# Recognition of a DsbD N-terminal domain by a minibinder

An arginine on a loop between two cysteines is the most distinctive residue of this binding site. It belongs to the target, a thiol:disulfide interchange protein DsbD N-terminal domain-containing protein from a Gemmatimonadota bacterium, whose partner here is a 74-residue minibinder. All structures and binding effects described are computed, and only experiments could confirm them.

Target sequence: MRLIAALLLVATAACQGPGGRAGGAGRAPLVVFEAGPPLRLMAAPGVRINARLKPALELDGGMVLRFDSPYLTADSAYFAAPPTAALPSGPRRGTLRVSVCPSGERLCRSLEMTVAW

Starting binder sequence: MEELKIKEKEFKDYKIIKLKLGDKEIELEKEKDSDEAVVHGVTDVSSNEEADELVEKLKKAVSKKLNIKFLINK

The two are predicted to dock like this:
């Protein structure tokens, strides 16, 4: 039960906050970045990546990669297969922005994370 | 009554519109030049009913100022 999540949020109450947080916080990453090739975004179980806003990776140096997939859910709102982007030459570090939609919740969330490979 | 605050931030190919009513906040995010925006939660809500009420309240508050369709997670 000792997760290294403490290094992520050292300044705040760790996973032991009151309420239902301890029971629901078992999967810290909602999206996992895979370096590929191709670059790929893997949603955690119970989470969908919003296809109505393509994920974006802004590389150091300013180039922006967009992630996409032609395989969508029937309502076309979410990716049904992991969205991908071509692996660039040059910087292997950047800021990823992705809209994630936990199943059963009304509100999606905007995630921003530094990735390096 | 509670005052609606709207802040817009525009980037190269997308736009973020922050809507705040009292202590409640959501974000709309859209592709540039689209009239449809995805709703992102900012303020924690305790249930889907609370989320729906918040979104409807903000839709009504902004309807005369922004012509934007809200895309909700379903």
């Amino acid at each position: 039960m000792r997760l290294i999540a403490a290094l992520l949020l050292v300044a705040t109450a760790a996973c032991q906050g009151p309420g239902g947080r301890a029971g629901g916080a078992g999967r810290a990453p909602l999206v996992v970045f895979e370096a590929g090739p191709p670059l790929r975004l893997m949603a955690a179980p119970g989470v969908r990546i919003n296809a109505r806003l393509k994920p974006a990776l802004e590389l150091d140096g300013g180039m922006v990669l967009r992630f996409d997939s032609p395989y969508l859910t029937a309502d076309s709102a979410y990716f049904a297969a992991p969205p991908t982007a071509a692996l660039p030459s040059g910087p292997r570090r950047g800021t990823l922005r992705v809209s994630v939609c936990p199943s059963g919740e009304r509100l999606c969330r905007s995630l921003e994370m530094t990735v390096a490979w | 009554m509670e005052e609606l605050k709207i802040k817009e931030k525009e980037f190269k190919d997308y736009k973020i519109i922050k809507l705040k009513l009292g202590d409640k906040e959501i974000e709309l995010e859209k592709e540039k030049d689209s009239d449809e925006a995805v709703v992102h939660g900012v303020t924690d809500v305790s249930s889907n009913e609370e989320a729906d009420e918040l979104v409807e309240k903000l839709k009504k508050a902004v309807s005369k100022k922004l012509n934007i369709k809200f895309l909700i997670n379903k």

The arginine is the target's Arg106. In the starting model, Asn48, Ala51 and Asp52 of the binder's helix gather around it, along with Ile72 and Asn73 of the C-terminal tail. The binder's fourth strand meets target Cys108, while its Asp13, Glu29 and Glu31 pair with target arginines elsewhere.

Every edit is made in the binder. Each design is built from and compared with the reference, the best design so far, which at first is the starting sequence.

## The fourth strand and its surroundings

The first design combines p.His40Thr with p.Ala51Phe and is predicted to bind far more weakly. In the reference, His40 on the fourth strand hydrogen-bonds to target Ser99 and lies against Cys108, Arg109 and Ser110, while the helix's Ala51 rests on target Arg106 and Leu107. Threonine may be too short to replace the imidazole, and phenylalanine too large for a methyl group's space. The variant cannot be placed reliably on the target, so both explanations are inferences.

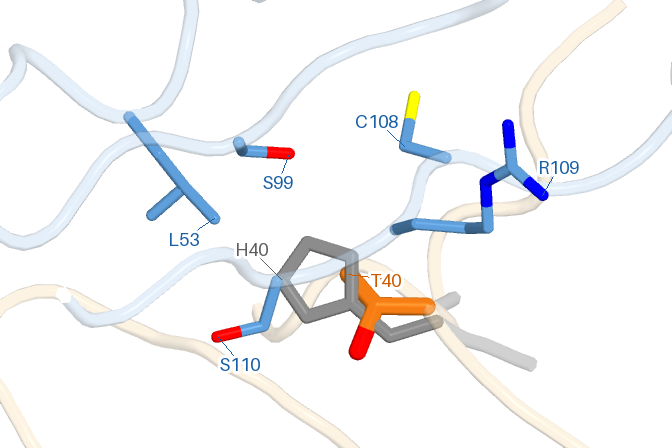
The p.His40Thr edit, with the old side chain in gray, the new one in orange and target residues, including Ser99, Cys108 and Ser110, in blue. Each close-up shows one of several predicted models, with close polar atoms joined by dashes; the text counts only contacts that most of the models share.

Pairing p.His40Tyr with p.Val45Ile is predicted to weaken binding greatly. Val45, in a binder loop, only grazes target Leu107, so suspicion falls on position 40. Tyrosine keeps a flat ring but puts its polar group farther out, perhaps beyond a good hydrogen bond to target Ser99. No dependable complex emerges to check this.

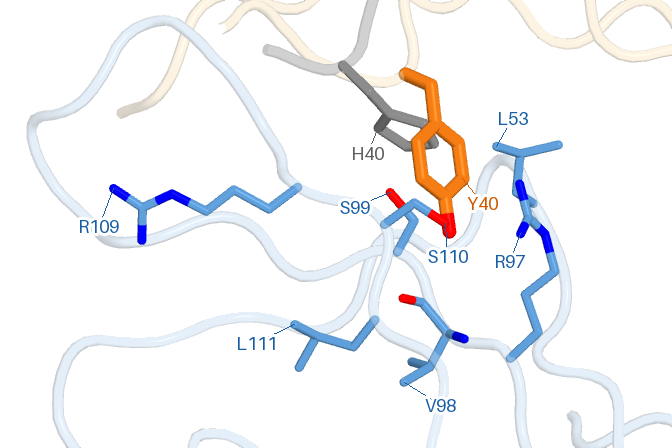
The p.His40Tyr variant laid onto the reference pose, near target Arg97, Ser99 and Ser110.

With p.Glu31Tyr, p.Gly41Val and p.Asp52Glu, the binder is predicted to bind much more weakly. Its placement becomes uncertain, leaving only the old contacts as a guide. Glu31 on the third strand forms a salt bridge with target Arg66, which tyrosine cannot keep. Gly41 makes a backbone hydrogen bond with target Cys108, a close approach that valine could obstruct. Asp52 pairs with target Arg106, and glutamate preserves that charge but changes its reach.

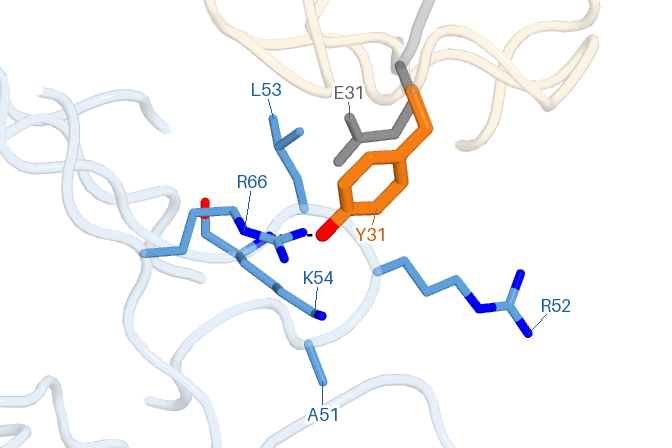
The p.Glu31Tyr edit beside target Leu53, Lys54 and Arg66.

The edits p.Glu31Arg and p.Leu71Glu are predicted to diminish binding sharply. The first puts a positive charge where an acid faces target Arg66, making repulsion a likely cause. The second replaces a fifth-strand leucine that leans on target Arg52. Glutamate could in principle pair with that arginine, but there is no trustworthy bound model to show it.

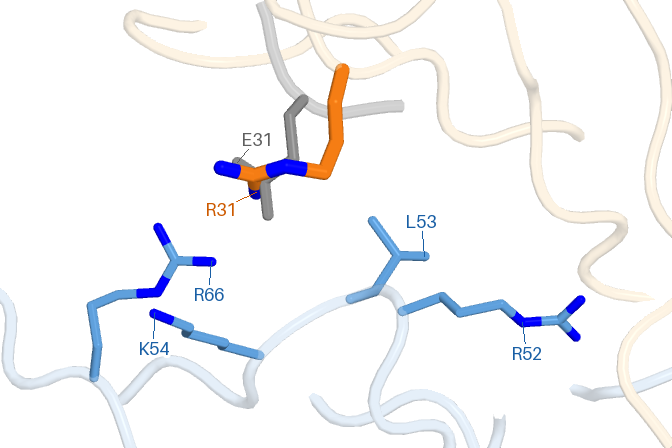
The p.Glu31Arg variant superimposed on the reference pose, with target Arg52, Leu53, Lys54 and Arg66.

## The target's arginine loop and the binder's tail

A design carrying p.His40Ser and p.Asn48Tyr is predicted to bind far more weakly. In the reference, the helix's Asn48 hydrogen-bonds to the backbone of target Gly104 and Arg106. A compact amide suits such exposed peptide groups, and tyrosine probably cannot copy its geometry. Serine, meanwhile, offers little of the surface that His40 lays against the target. The new contacts are unresolved.

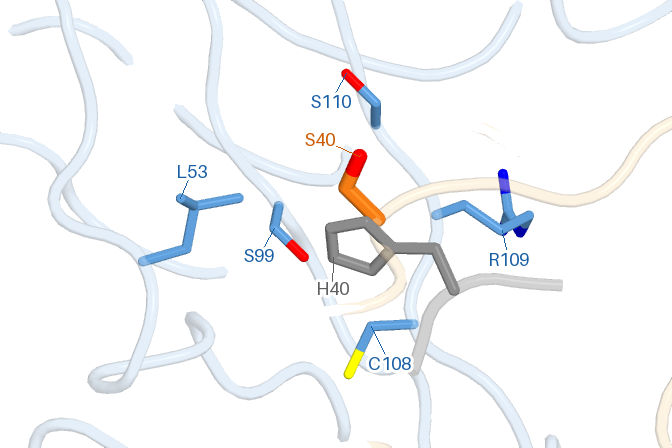
The p.His40Ser edit among target Ser99, Cys108, Arg109 and Ser110.

Together, p.Glu31Trp, p.Asn48Asp and p.Asn73Ile are predicted to weaken binding severely, and no clear binding mode remains. The tail's Asn73 ordinarily hydrogen-bonds to target Arg48 and Tyr78 and to the backbone of Pro102 and Glu105, while its own backbone pairs with that of target Arg106. Isoleucine's side chain makes no hydrogen bonds, so it plausibly undoes much of this network. The other edits remove the charge facing target Arg66 and a hydrogen-bond donor facing the arginine loop.

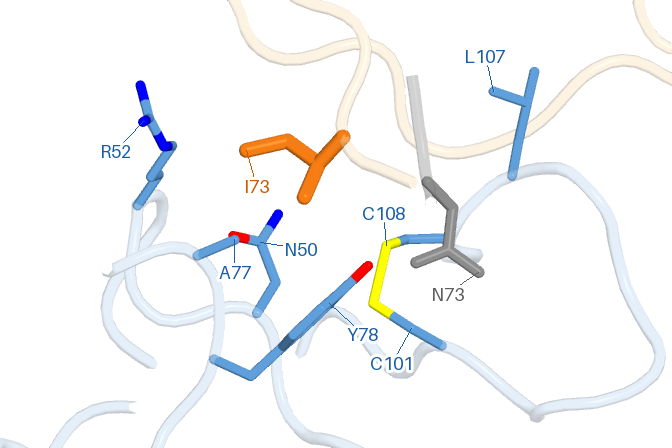
The p.Asn73Ile edit with target Asn50, Tyr78, Cys101 and Cys108.

The combination of p.Ile72Val and p.Lys74Asn is predicted to strengthen binding. Where Ile72 rests against target Arg106, Val72 instead makes a backbone hydrogen bond to target Arg52. Asn74 keeps the terminal residue's backbone bonds to target Arg48 and Tyr78, adds a hydrogen bond to Asp75 and settles against Tyr78. A short, neutral amide may suit this arginine-flanked spot better than lysine, although the two edits cannot be separated. Both are carried forward in the new reference.

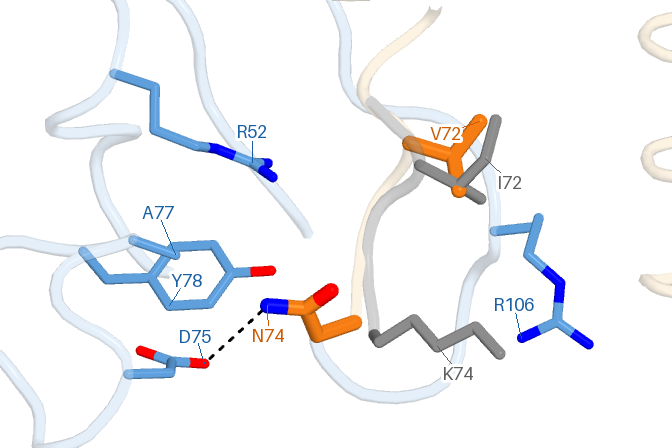
The p.Lys74Asn and p.Ile72Val edits with target Arg52, Asp75, Tyr78 and Arg106.

Adding p.Val39Tyr, p.Leu71Gln and p.Val72Gln is predicted to diminish binding greatly. Val39 on the fourth strand only brushes target Leu107 and Cys108, but light contact need not mean room for a tyrosine. The glutamines alter neighboring binder residues that both meet target Arg52. Without a credible complex, the cause stays open.

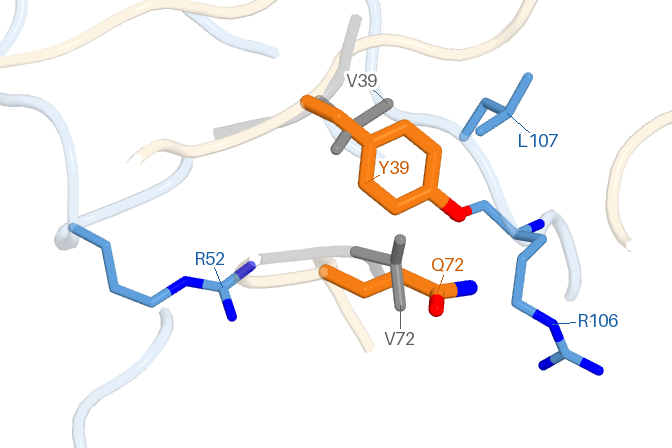
The p.Val72Gln and p.Val39Tyr edits overlaid on the reference pose, near target Arg52, Arg106 and Leu107.

The design with p.His40Gly, p.Gly41Ile and p.Asn48Asp is predicted to bind much more weakly, and its position on the target is ill defined. It removes the imidazole that bonds to target Ser99 and adds a branched side chain at the backbone link to Cys108. It also swaps an amide for a carboxylate beside the target's loop backbone, where carbonyl oxygens could disfavor the charge. Any of these might account for the loss.

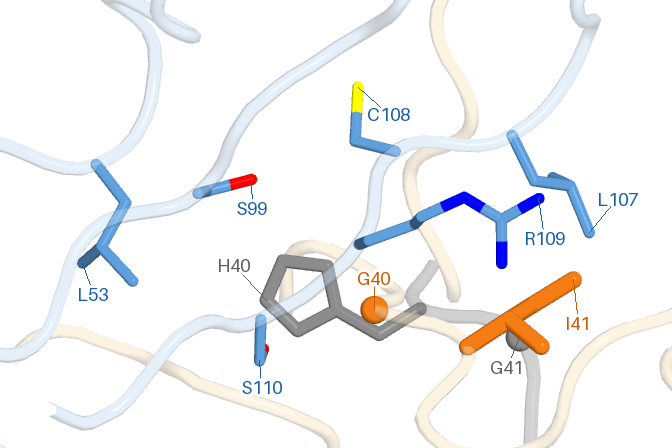
The p.His40Gly and p.Gly41Ile edits facing target Ser99, Leu107 and Cys108.

Introducing p.Val55Ala and p.Leu71Tyr is predicted to weaken binding by a wide margin. The helix's Val55 has only marginal contact with target Leu107, so alanine may do its harm by loosening the binder's own packing. Tyrosine may fit poorly where Leu71 meets target Arg52. The modelled complex is too uncertain to distinguish these possibilities.

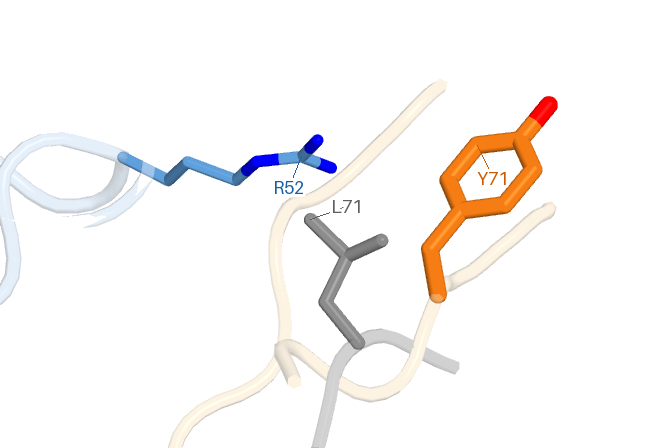
The p.Leu71Tyr edit next to target Arg52.

## The binder's sheet and helix

With p.Phe11Leu and p.Val38Ile, the design is predicted to bind more tightly. The loop residue Phe11 has no persistent target contact, and Leu11 just reaches target Arg97. On the fourth strand, Ile38 keeps valine's contacts with target Asn50 and Leu53 but not Arg52.

The clearer gains lie elsewhere: binder Tyr14 meets target Ala56, binder Glu29 hydrogen-bonds to target Ser110, and binder Glu31 bonds to the backbone of target Lys54. The bond from Val72 to target Arg52 disappears. This pattern suggests a small resettling of the sheet, attributable to neither edit alone. The design becomes the reference.

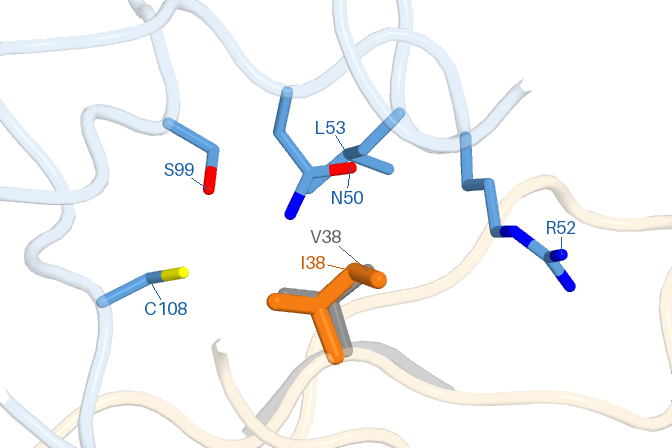
The p.Val38Ile edit with target Asn50, Arg52, Leu53 and Cys108.

The pair p.Asp52Trp and p.Val72Tyr is predicted to diminish binding steeply. Both original residues now lie against target Arg106, with Asp52 supplying a salt bridge. The edits remove that countercharge and probably crowd the arginine with aromatic rings, though no reliable arrangement is found for the variant.

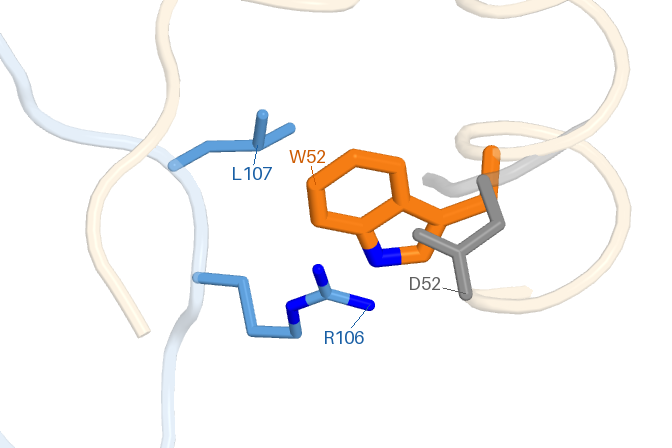
The p.Asp52Trp edit beside target Arg106 and Leu107.

A binder bearing p.His40Leu and p.Asn48Tyr is predicted to bind far more weakly. Leucine approaches histidine in size but cannot hydrogen-bond to target Ser99. Tyrosine again replaces the amide that holds the backbone of target Gly104 and Arg106. Lost polar complementarity is a reasonable reading, but the variant's own contacts cannot be assigned.

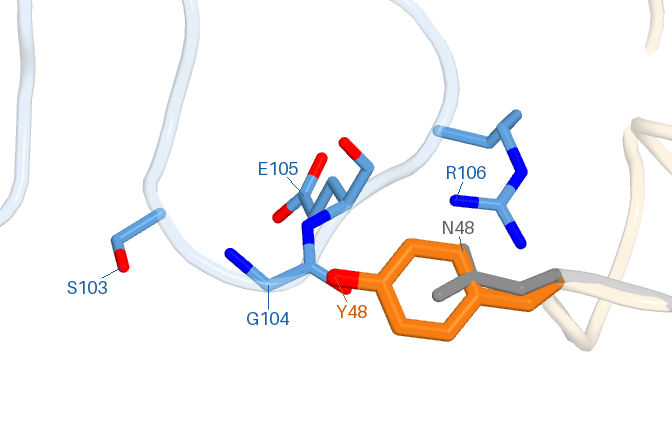
The p.Asn48Tyr variant placed on the reference pose, alongside target Ser103, Gly104, Glu105 and Arg106.

Combining p.Lys30Met, p.Leu58Met and p.Lys64Gly is predicted to boost binding. Direct contacts do not explain this: third-strand position 30 skims target Leu53 before and after, and neither helix position 58 nor loop position 64 steadily touches the target.

Elsewhere, binder Lys12 gains a salt bridge with target Glu58, and binder Val39 gains contact with target Leu107 and a backbone hydrogen bond with Cys108. Binder Asp13 loses its salt bridge to target Arg66. The edits may act through the binder's fold, improving how its fourth strand pairs with the target. All three enter the reference.

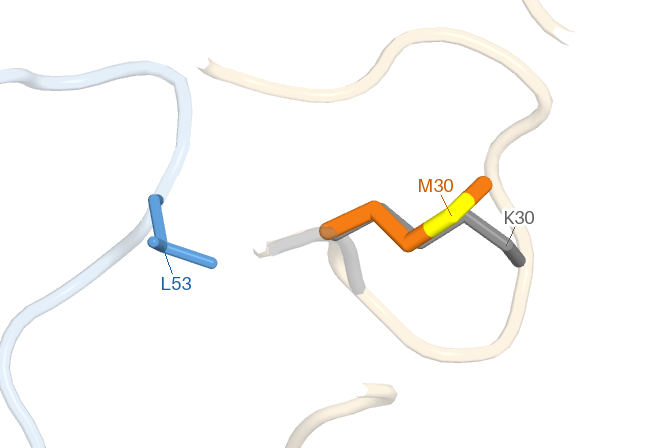
The p.Lys30Met edit near target Leu53.

## The patch around target Arg66

The design with p.Asp13Glu and p.Leu71Gln is predicted to bind about as tightly as the reference. In the binder's loop, the longer Glu13 keeps contact with target Val64 and Arg66, reaches Ala56 and restores the Arg66 salt bridge. Gln71 trades leucine's packing against target Arg52 for a hydrogen bond. Binder Tyr14 also gains a bond to the backbone of target Ala56, and binder Ile38 meets target Arg52. The cost of desolvating and ordering flexible polar groups may cancel these gains, or the edits may offset each other. Neither is kept.

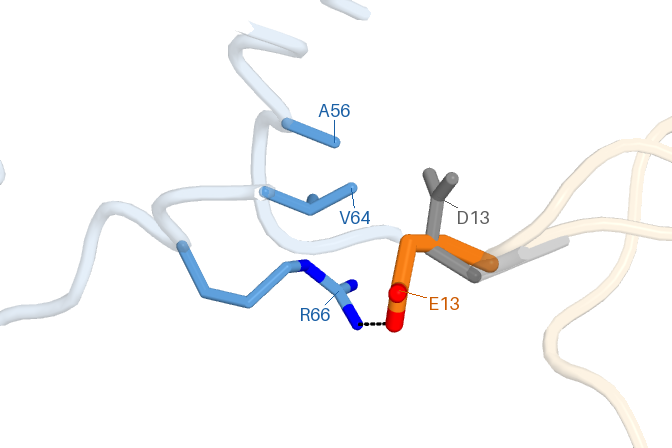
The p.Asp13Glu edit with target Ala56, Val64 and Arg66.

Making p.Tyr14Phe and p.Val72Asp is predicted to weaken binding greatly. Tyr14, on the binder's second strand, lies against target Leu53, Ala56 and Arg97 and hydrogen-bonds to the backbone of Lys54. Phe14 lacks that bond and touches target Ala56 and Arg66. Also lost are the binder's Asp13 contact with target Arg66, its Glu29 salt bridge with target Arg97 and its Glu31 bond to target Lys54.

Asp72 does form a salt bridge with target Arg106, which is not enough to rescue the design. The tyrosine hydroxyl may help position the whole patch, although a penalty from Asp72 cannot be excluded.

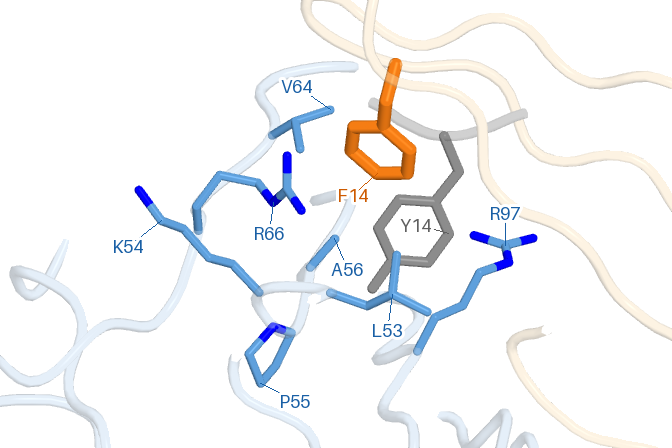
The p.Tyr14Phe edit among target Leu53, Lys54, Ala56, Arg66 and Arg97.

## The interface as a whole

The best design overall carries p.Phe11Leu, p.Lys30Met, p.Val38Ile, p.Leu58Met, p.Lys64Gly, p.Ile72Val and p.Lys74Asn. It is predicted to bind far more tightly than the starting binder, with a confidently modelled interface.

Final binder sequence: MEELKIKEKELKDYKIIKLKLGDKEIELEMEKDSDEAIVHGVTDVSSNEEADELVEKMKKAVSGKLNIKFLVNN

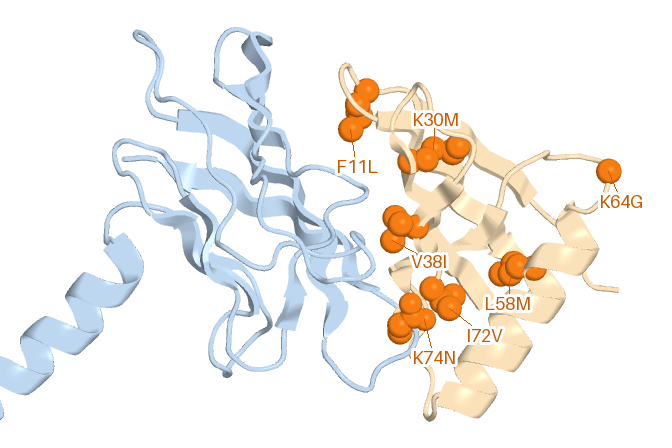
The whole final complex, with the target in pale blue, the binder in pale orange and side chains that differ from the start as orange spheres.

Because the edits always come in groups, preferences at single positions remain inferences. Around the target's Arg106 loop, the predictions favor compact binder side chains: amides at 48 and 73 to bond with the target backbone, alanine at 51 and aspartate at 52 as a countercharge. Valine at 72 and asparagine at 74 complete the tail. Along target Cys108, they favor isoleucine at binder position 38, backbone pairing through Val39 and Gly41, and histidine at 40 to engage target Ser99. On the adjoining surface, they favor binder Tyr14, with Glu29 and Glu31 facing target Arg97 and Arg66, and binder Lys12 facing target Glu58.

The predictions disfavor designs that replace binder His40, Asn48 or Asn73, remove the charge at 31 or the hydroxyl at 14, put branched side chains at 41, or bring aromatic bulk around target Arg106. Their gains come from mostly modest edits beside or away from these anchors, with the anchors themselves left intact.